Engineer: How does a small helical binder hold a surface that mixes greasy side chains with amides and charges of both signs? The target is cyclin-dependent kinase inhibitor 3 isoform X2 from Crotalus tigris, and the binder has 65 residues.

Target sequence: MSLTHQMRSPWGKNRHLFKYPGCRFKNIKRNLQKDIDELKSHGVLDVFVLCTKRELIKYRVPHLVETYQNYGITVHHHPISDGSTPDIARCCVILNELRNCLENKRKITIHCYGGLGRSCLMEACLLLQISDTVTPQQAIDCVRELRGSGAIQTLKQYNFLYDFPETLATYLATESKQPRSVSR

Starting binder: MTILEKFEELFEEAAKQIKNAPKKDRKKILKKYEKKFIKITKGADKEQRKYMEKRVEILEKLAKE

Predicted starting complex, target first:
């Protein structure tokens, strides 16, 4: 099963799926109920929320996580600061949850404010983890083709992707010497 | 001109533009320059990338306050 096919299918090249559901630029406002109805109409069962609590408050959806849960959507809340990256342990947790959803054929949506950066970062990391032959530049090009040229927005995110294969390998070698996995 | 010299010129330009802009516009200006920094980093080694990343953190702080 191709990850690229799965992620493309529910989210296509529609940039609105990566925008914060409670607010839009251009003075067009969406309410949270309408966004939930759209998610459910596409059969989305899992939502990954990369927004920080401060961002949820700023964009007037402080109850977004609870609201999704009340509508029967499984929420994976993993805050990452805008323009930044997770540490490798957190990155692995997020990737494990993403893979689990895809292996169980669950449709997912990944949220981050501003549409693209943090979600595209995680998509690129997933491509690098799943494929033995994809280079960091190829992963970046792939997500840019899918989501647009602004998909990787900061130097920090760009460098994280270039270093990711090495960082992951080092982390996994260290974890294999500690029987407990990284704290969940 | 070397990679780091190109970077420092762009860094100083970015700092000036952000400093002189209203707070509401600073993040947008920084995003514009981040694209330019990424183009420069394609030719950089790991130590140069770490150096540039640390410098850009200064711009991030300037853009926030």
């Amino acid at each position: 099963m191709s990850l690229t096919h799965q992620m493309r299918s529910p989210w296509g090249k529609n940039r609105h799926l990566f925008k914060y559901p409670g607010c839009r630029f251009k003075n067009i406002k969406r309410n949270l109920q309408k966004d939930i109805d759209e998610l459910k109409s596409h059969g989305v069962l899992d939502v990954f929320v990369l927004c920080t609590k401060r961002e949820l408050i700023k964009y007037r959806v402080p109850h977004l996580v609870e609201t999704y849960q009340n509508y029967g959507i499984t929420v994976h809340h993993h805050p990452i600061s805008d323009g930044s990256t997770p540490d490798i342990a957190r990155c692995c947790v997020i990737l494990n949850e993403l893979r689990n959803c895809l292996e169980n054929k669950r449709k997912i949506t990944i949220h981050c404010y501003g549409g693209l950066g943090r979600s595209c970062l995680m998509e690129a990391c997933l491509l690098l983890q799943i494929s033995d032959t994809v280079t960091p530049q190829q992963a970046i090009d792939c997500v840019r083709e899918l989501r647009g040229s602004g998909a990787i927005q900061t130097l920090k995110q760009y460098n994280f992707l270039y270093d990711f294969p090495e960082t992951l390998a080092t982390y996994l070698a260290t974890e294999s010497k500690q029987p407990r996995s990284v704290s969940r | 001109m070397t990679i780091l010299e190109k970077f420092e010129e762009l860094f100083e330009e970015a700092a000036k533009q952000i400093k002189n802009a209203p707070k509401k516009d600073r993040k947008k200006i920084l995003k514009k320059y981040e694209k330019k920094f990424i183009k420069i980093t394609k030719g950089a080694d790991k130590e140069q990338r770490k150096y540039m990343e640390k410098r850009v953190e200064i711009l991030e702080k300037l853009a926030k306050e």

Analyst: The site is mostly helical, with target L155 and Y158 offering nonpolar surface, R144 and K156 positive charge, and D163 and E166 negative charge. The binder faces it with helices 2 and 3. All structures and binding effects here are computed, and none has been tested experimentally. Each variant is compared with the reference, the leading design at that point.

Engineer: Take E34R, K46M and R49H together. Binder E34 rests on target T154 and hydrogen-bonds to the L155 backbone. Binder K46 forms a salt bridge with E166, while R49 forms one with D163 and lies against N159.

Analyst: The variant scores far below the starting design. No reliable bound arrangement emerges. Losing the positive partners of the target's acids is a plausible cause, but the three mutations cannot be separated here.

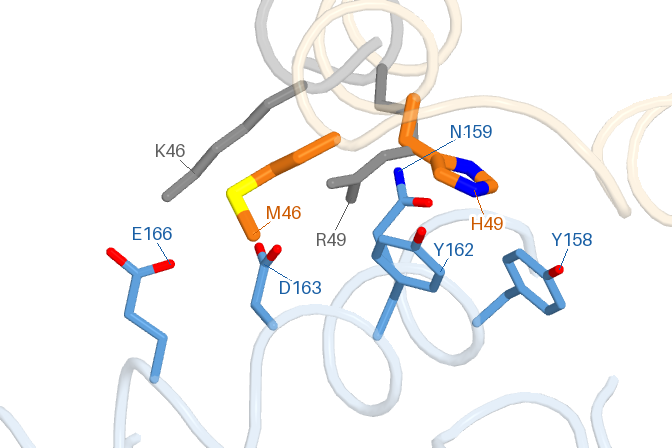
R49H and K46M near target Y158, N159, Y162, D163 and E166, with old side chains gray, new ones orange and target residues blue. The close-ups each come from a single predicted structure, whose polar contacts are dashed; a bond that most other predictions lack is treated as absent in the text.

Engineer: What about K27Y? Binder K27, in helix 2, has no persistent contact with the target.

Analyst: Predicted binding is essentially unchanged. The tyrosine finds no lasting partner either, so its ring presumably has nothing to bury against.

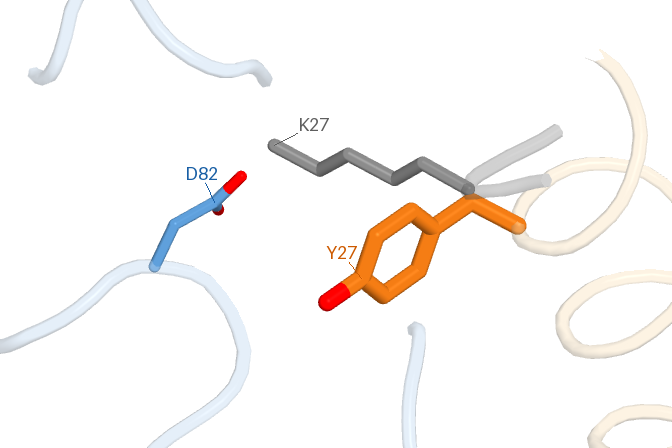
K27Y, shown with target D82.

Engineer: And R49E alone, at the binder arginine that meets target N159 and D163?

Analyst: The predicted effect is strongly negative, and the binder can no longer be placed with confidence. A carboxylate here would face another on D163, probably turning attraction into repulsion.

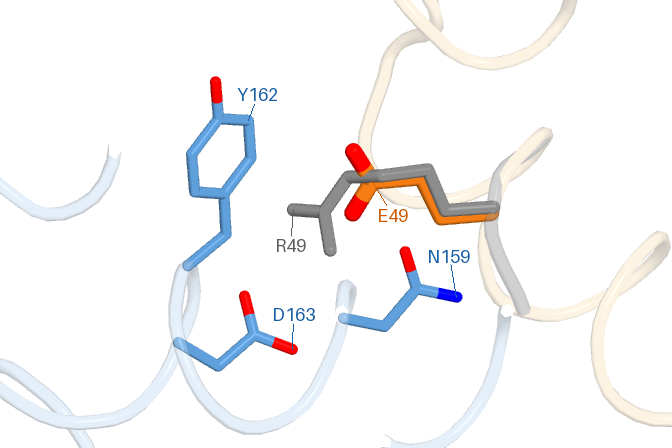
R49E, laid onto the earlier design's pose, with target N159, Y162 and D163.

Engineer: How does K27H fare, replacing the same unengaged binder lysine?

Analyst: It scores about level with the reference, still the starting design. Histidine also stays clear of steady contact, suggesting that this position has little say in binding.

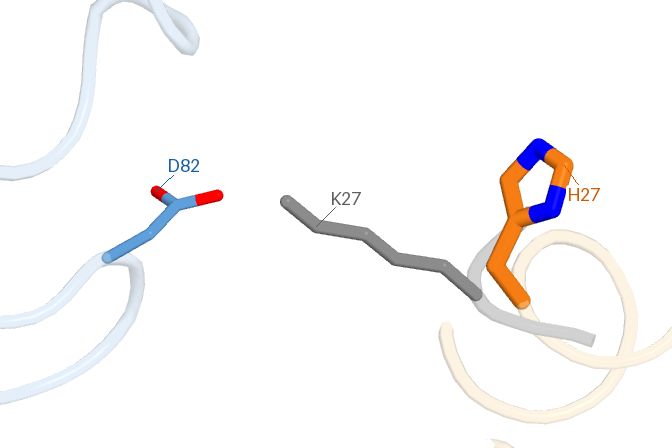
K27H, shown with target D82.

Engineer: Consider E34Q. The binder glutamate sits against target T154 and bonds to the backbone of L155.

Analyst: Predicted binding is improved, and this variant becomes the reference. Glutamine keeps both interactions, so the contacts alone don't explain the gain. A neutral amide may cost less to withdraw from water than a carboxylate, while offering similar reach.

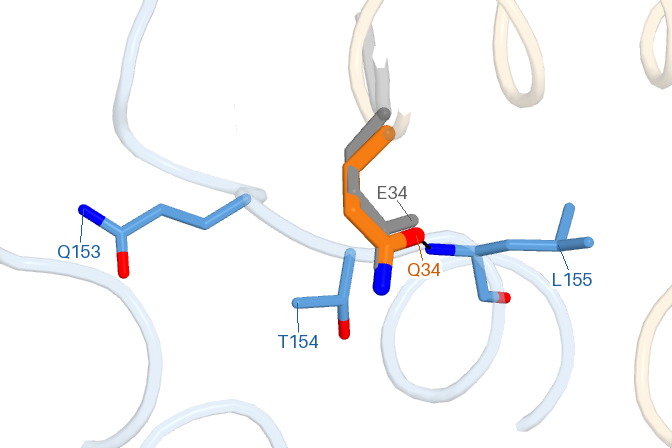
E34Q beside target Q153, T154 and L155.

Engineer: What does M52K do? Binder M52, in helix 3, only grazes target L155.

Analyst: It scores far below the reference. The lysine holds no steady contact, and the binder adopts a different pose. Methionine may help seat the helices near the nonpolar L155, a role that a charged side chain would fill poorly.

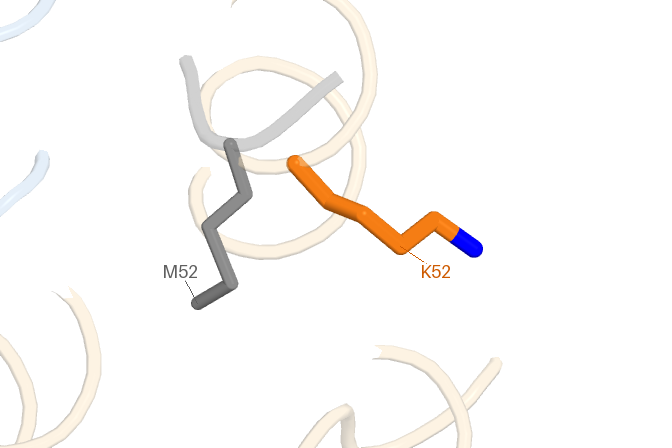
M52K, with the old binder laid onto the new pose and no target residue near enough to draw.

Engineer: Now Q34Y, where the binder glutamine touches target T154 and hydrogen-bonds to the L155 backbone?

Analyst: Predicted binding is sharply reduced. Tyrosine lies against Q153 and T154 but loses the backbone bond. Binder I38 also leaves T154, and K42 is no longer close to target R144. The ring seems to shift helix 2, and its contact apparently cannot replace the hydrogen bond.

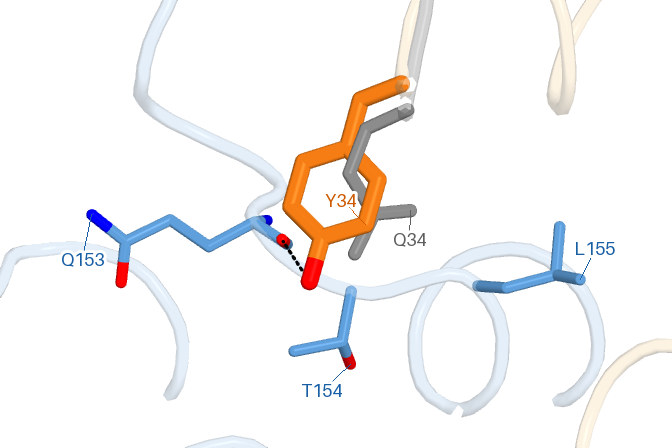
Q34Y, with the old binder laid onto the new pose, beside target Q153, T154 and L155.

Engineer: What about E5Q? Binder E5 is in helix 1, with no regular target partner.

Analyst: The predicted effect is about neutral. Glutamine is likewise unengaged, so removing a charge this far from the site appears to matter little.

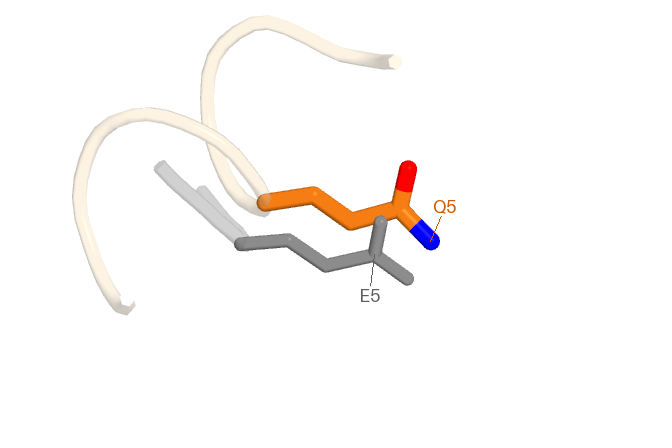
E5Q, with no target residue near enough to draw.

Engineer: Take K42Q, K50Q and E60D together. Binder K42 sits near the like charge of target R144, while K50 and E60 have no sustained target contacts.

Analyst: This variant scores above the reference and replaces it, so all three mutations carry forward. Q42 brushes R144 and Y158, while Q50 and D60 remain unengaged. Relief of repulsion from R144 is a reasonable guess, though no variant isolates K42Q.

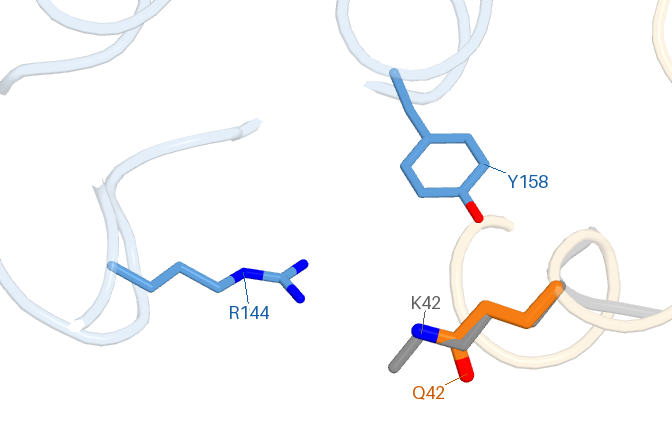
K42Q beside target R144 and Y158.

Engineer: And P22K, at a binder loop proline with no stable contact to the target?

Analyst: Predicted binding stays about the same. The lysine gains no partner, and the loop seems to tolerate losing proline's rigidity.

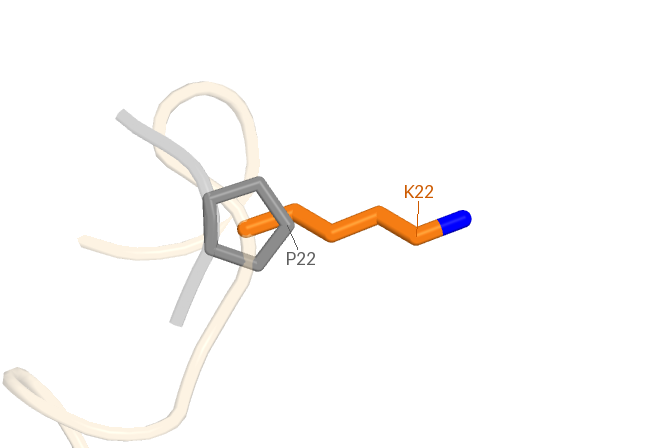
P22K, with no target residue within drawing range.

Engineer: What happens with E53R? Binder E53 lies along target K156 and hydrogen-bonds to N159.

Analyst: There is a large negative predicted effect, with no trustworthy pose for the complex. Arginine would bring positive charge and extra bulk next to K156, probably disturbing the bond to N159 as well.

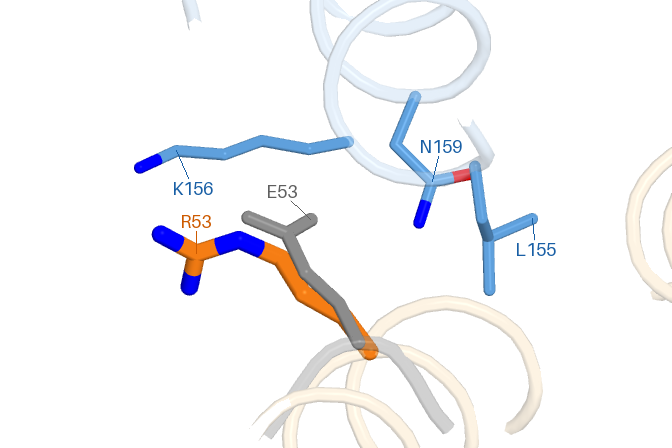
E53R near target L155, K156 and N159.

Engineer: Consider T41A. Binder T41 nestles against target L155 and Y158.

Analyst: The predicted effect is positive, and the mutation joins the reference. Alanine keeps the Y158 contact and gives up L155, while binder R49 gains a hydrogen bond to target N159. The smaller side chain may let the helices settle more favorably. Alanine also suits a helix better than threonine and has no hydroxyl to bury.

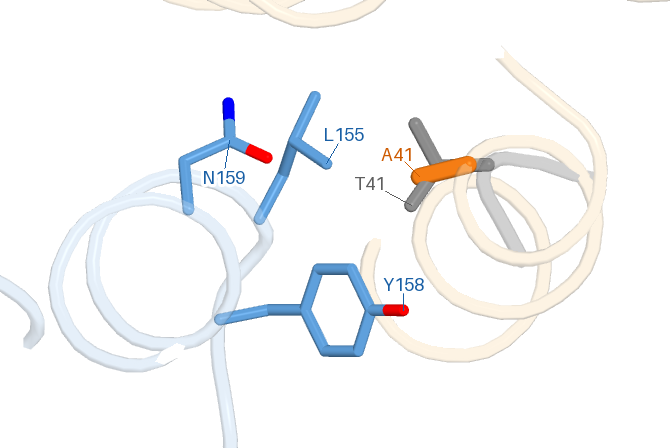
T41A with target L155, Y158 and N159.

Engineer: How about R49Q? Binder R49 now has backbone and side-chain hydrogen bonding with target N159, leans on N159 and Y162, and forms the salt bridge with D163.

Analyst: It scores far below the reference. Glutamine retains the backbone bond and the packing, but loses the other bond to N159 and the salt bridge. Since a neutral residue suffers too, repulsion is unlikely to be the whole story for R49E. Arginine's long, positive, hydrogen-donating side chain appears to matter in itself.

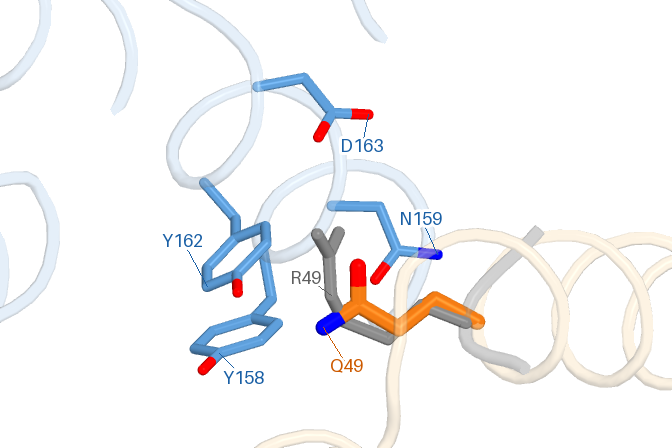
R49Q among target Y158, N159, Y162 and D163.

Engineer: And E53Q, at the binder glutamate touching target K156 and bonded to N159?

Analyst: Predicted binding is roughly unchanged, so the reference keeps E53. Glutamine preserves both interactions, although binder F37 loses its contact with target L155. The negative charge looks dispensable, provided the shape and hydrogen bond survive.

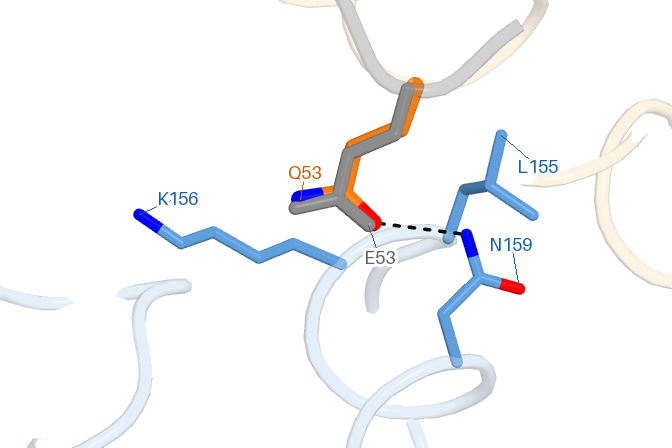
E53Q near target L155, K156 and N159.

Engineer: Take F37Y, Q42P and M52L together. In the reference, binder F37 presses on target L155, Q42 rests against Y158, and M52 skims L155.

Analyst: Predicted binding is greatly reduced. Y37 only grazes L155, while P42 still meets Y158 and L52 keeps a faint L155 contact. Proline lacks the backbone NH that a helix uses and may distort helix 2, and tyrosine's hydroxyl may sit badly in a nonpolar spot. Neither explanation is isolated, and M52L could contribute.

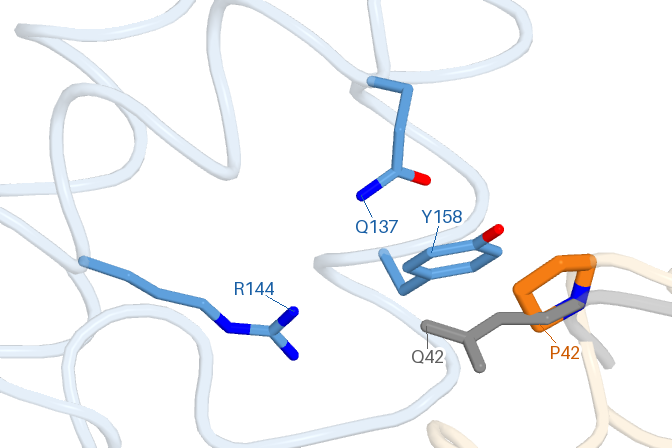
Q42P with target Q137, R144 and Y158.

Engineer: What does K28G do? Binder K28, in helix 2, has no lasting target contact.

Analyst: It scores about the same as the reference. Glycine makes no contact either, and its usual cost to helix stability doesn't show in predicted binding.

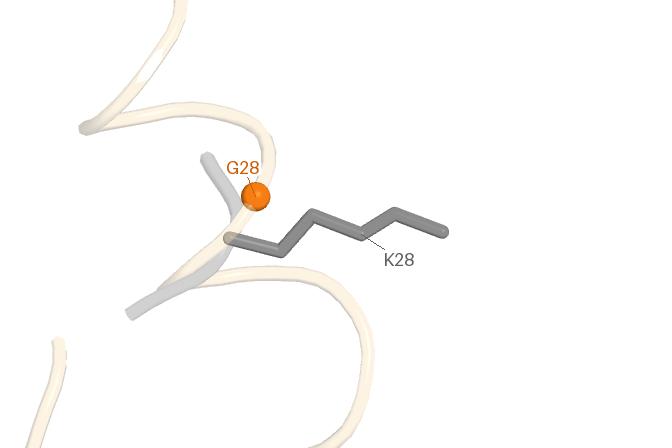
K28G, with no target residue close enough to draw.

Engineer: And E53K, replacing the binder glutamate that meets target K156 and hydrogen-bonds to N159?

Analyst: The variant scores far below the reference. Lysine only brushes L155 and N159, losing the hydrogen bond and the K156 contact. Binder Q50 gains a bond to target D163 and V56 reaches L155, but R49 no longer lies snugly against N159. With glutamine tolerated and both basic residues costly, positive charge beside K156 is the likely problem.

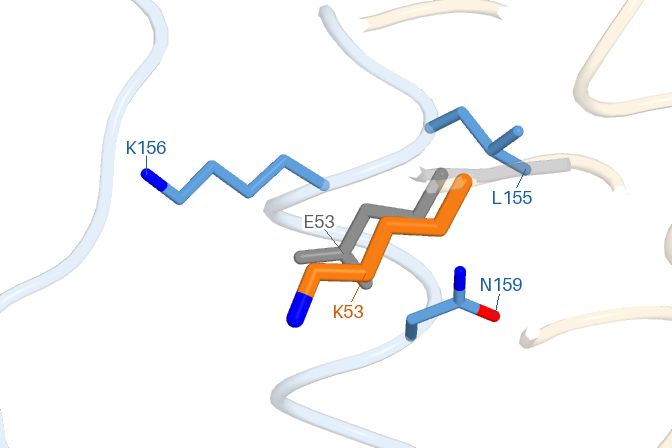
E53K near target L155, K156 and N159.

Engineer: Which design leads overall?

Analyst: The one carrying E34Q, T41A, K42Q, K50Q and E60D. It scores far above the start, and its interface is predicted with confidence.

Final binder: MTILEKFEELFEEAAKQIKNAPKKDRKKILKKYQKKFIKIAQGADKEQRQYMEKRVEILDKLAKE

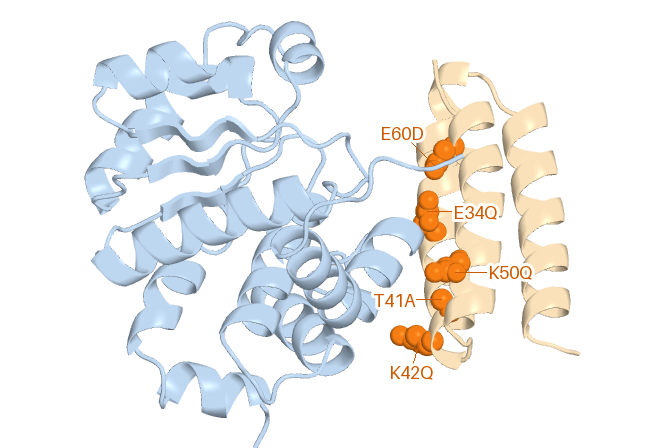
The whole final complex, with the target pale blue, the binder pale orange and side chains that differ from the start as orange spheres.

Engineer: So what does this target want from a binder?

Analyst: On binder helix 2, the predictions favor glutamine at 34, lying against target T154 and bonding to the L155 backbone. Nonpolar side chains follow, with F37 on L155, I38 on T154 and Y158, and a small alanine at 41 against Y158. Neutral Q42 also meets Y158 and avoids a like charge near R144, though its benefit is seen only in combination.

On binder helix 3, they favor arginine at 49 to engage target N159, Y162 and D163. K46 pairs with E166, but is never changed alone. Position 53 takes glutamate or glutamine to meet K156 and bond to N159, and methionine at 52 is worth keeping near L155. Binder positions 5, 22, 27 and 28 tolerate the mutations tried, with no predicted gain.

The predictions argue against tyrosine at 34, glutamate or glutamine at 49, lysine at 52 and positive charge at 53. Proline at 42 is suspect too, on general helix chemistry and one combined variant.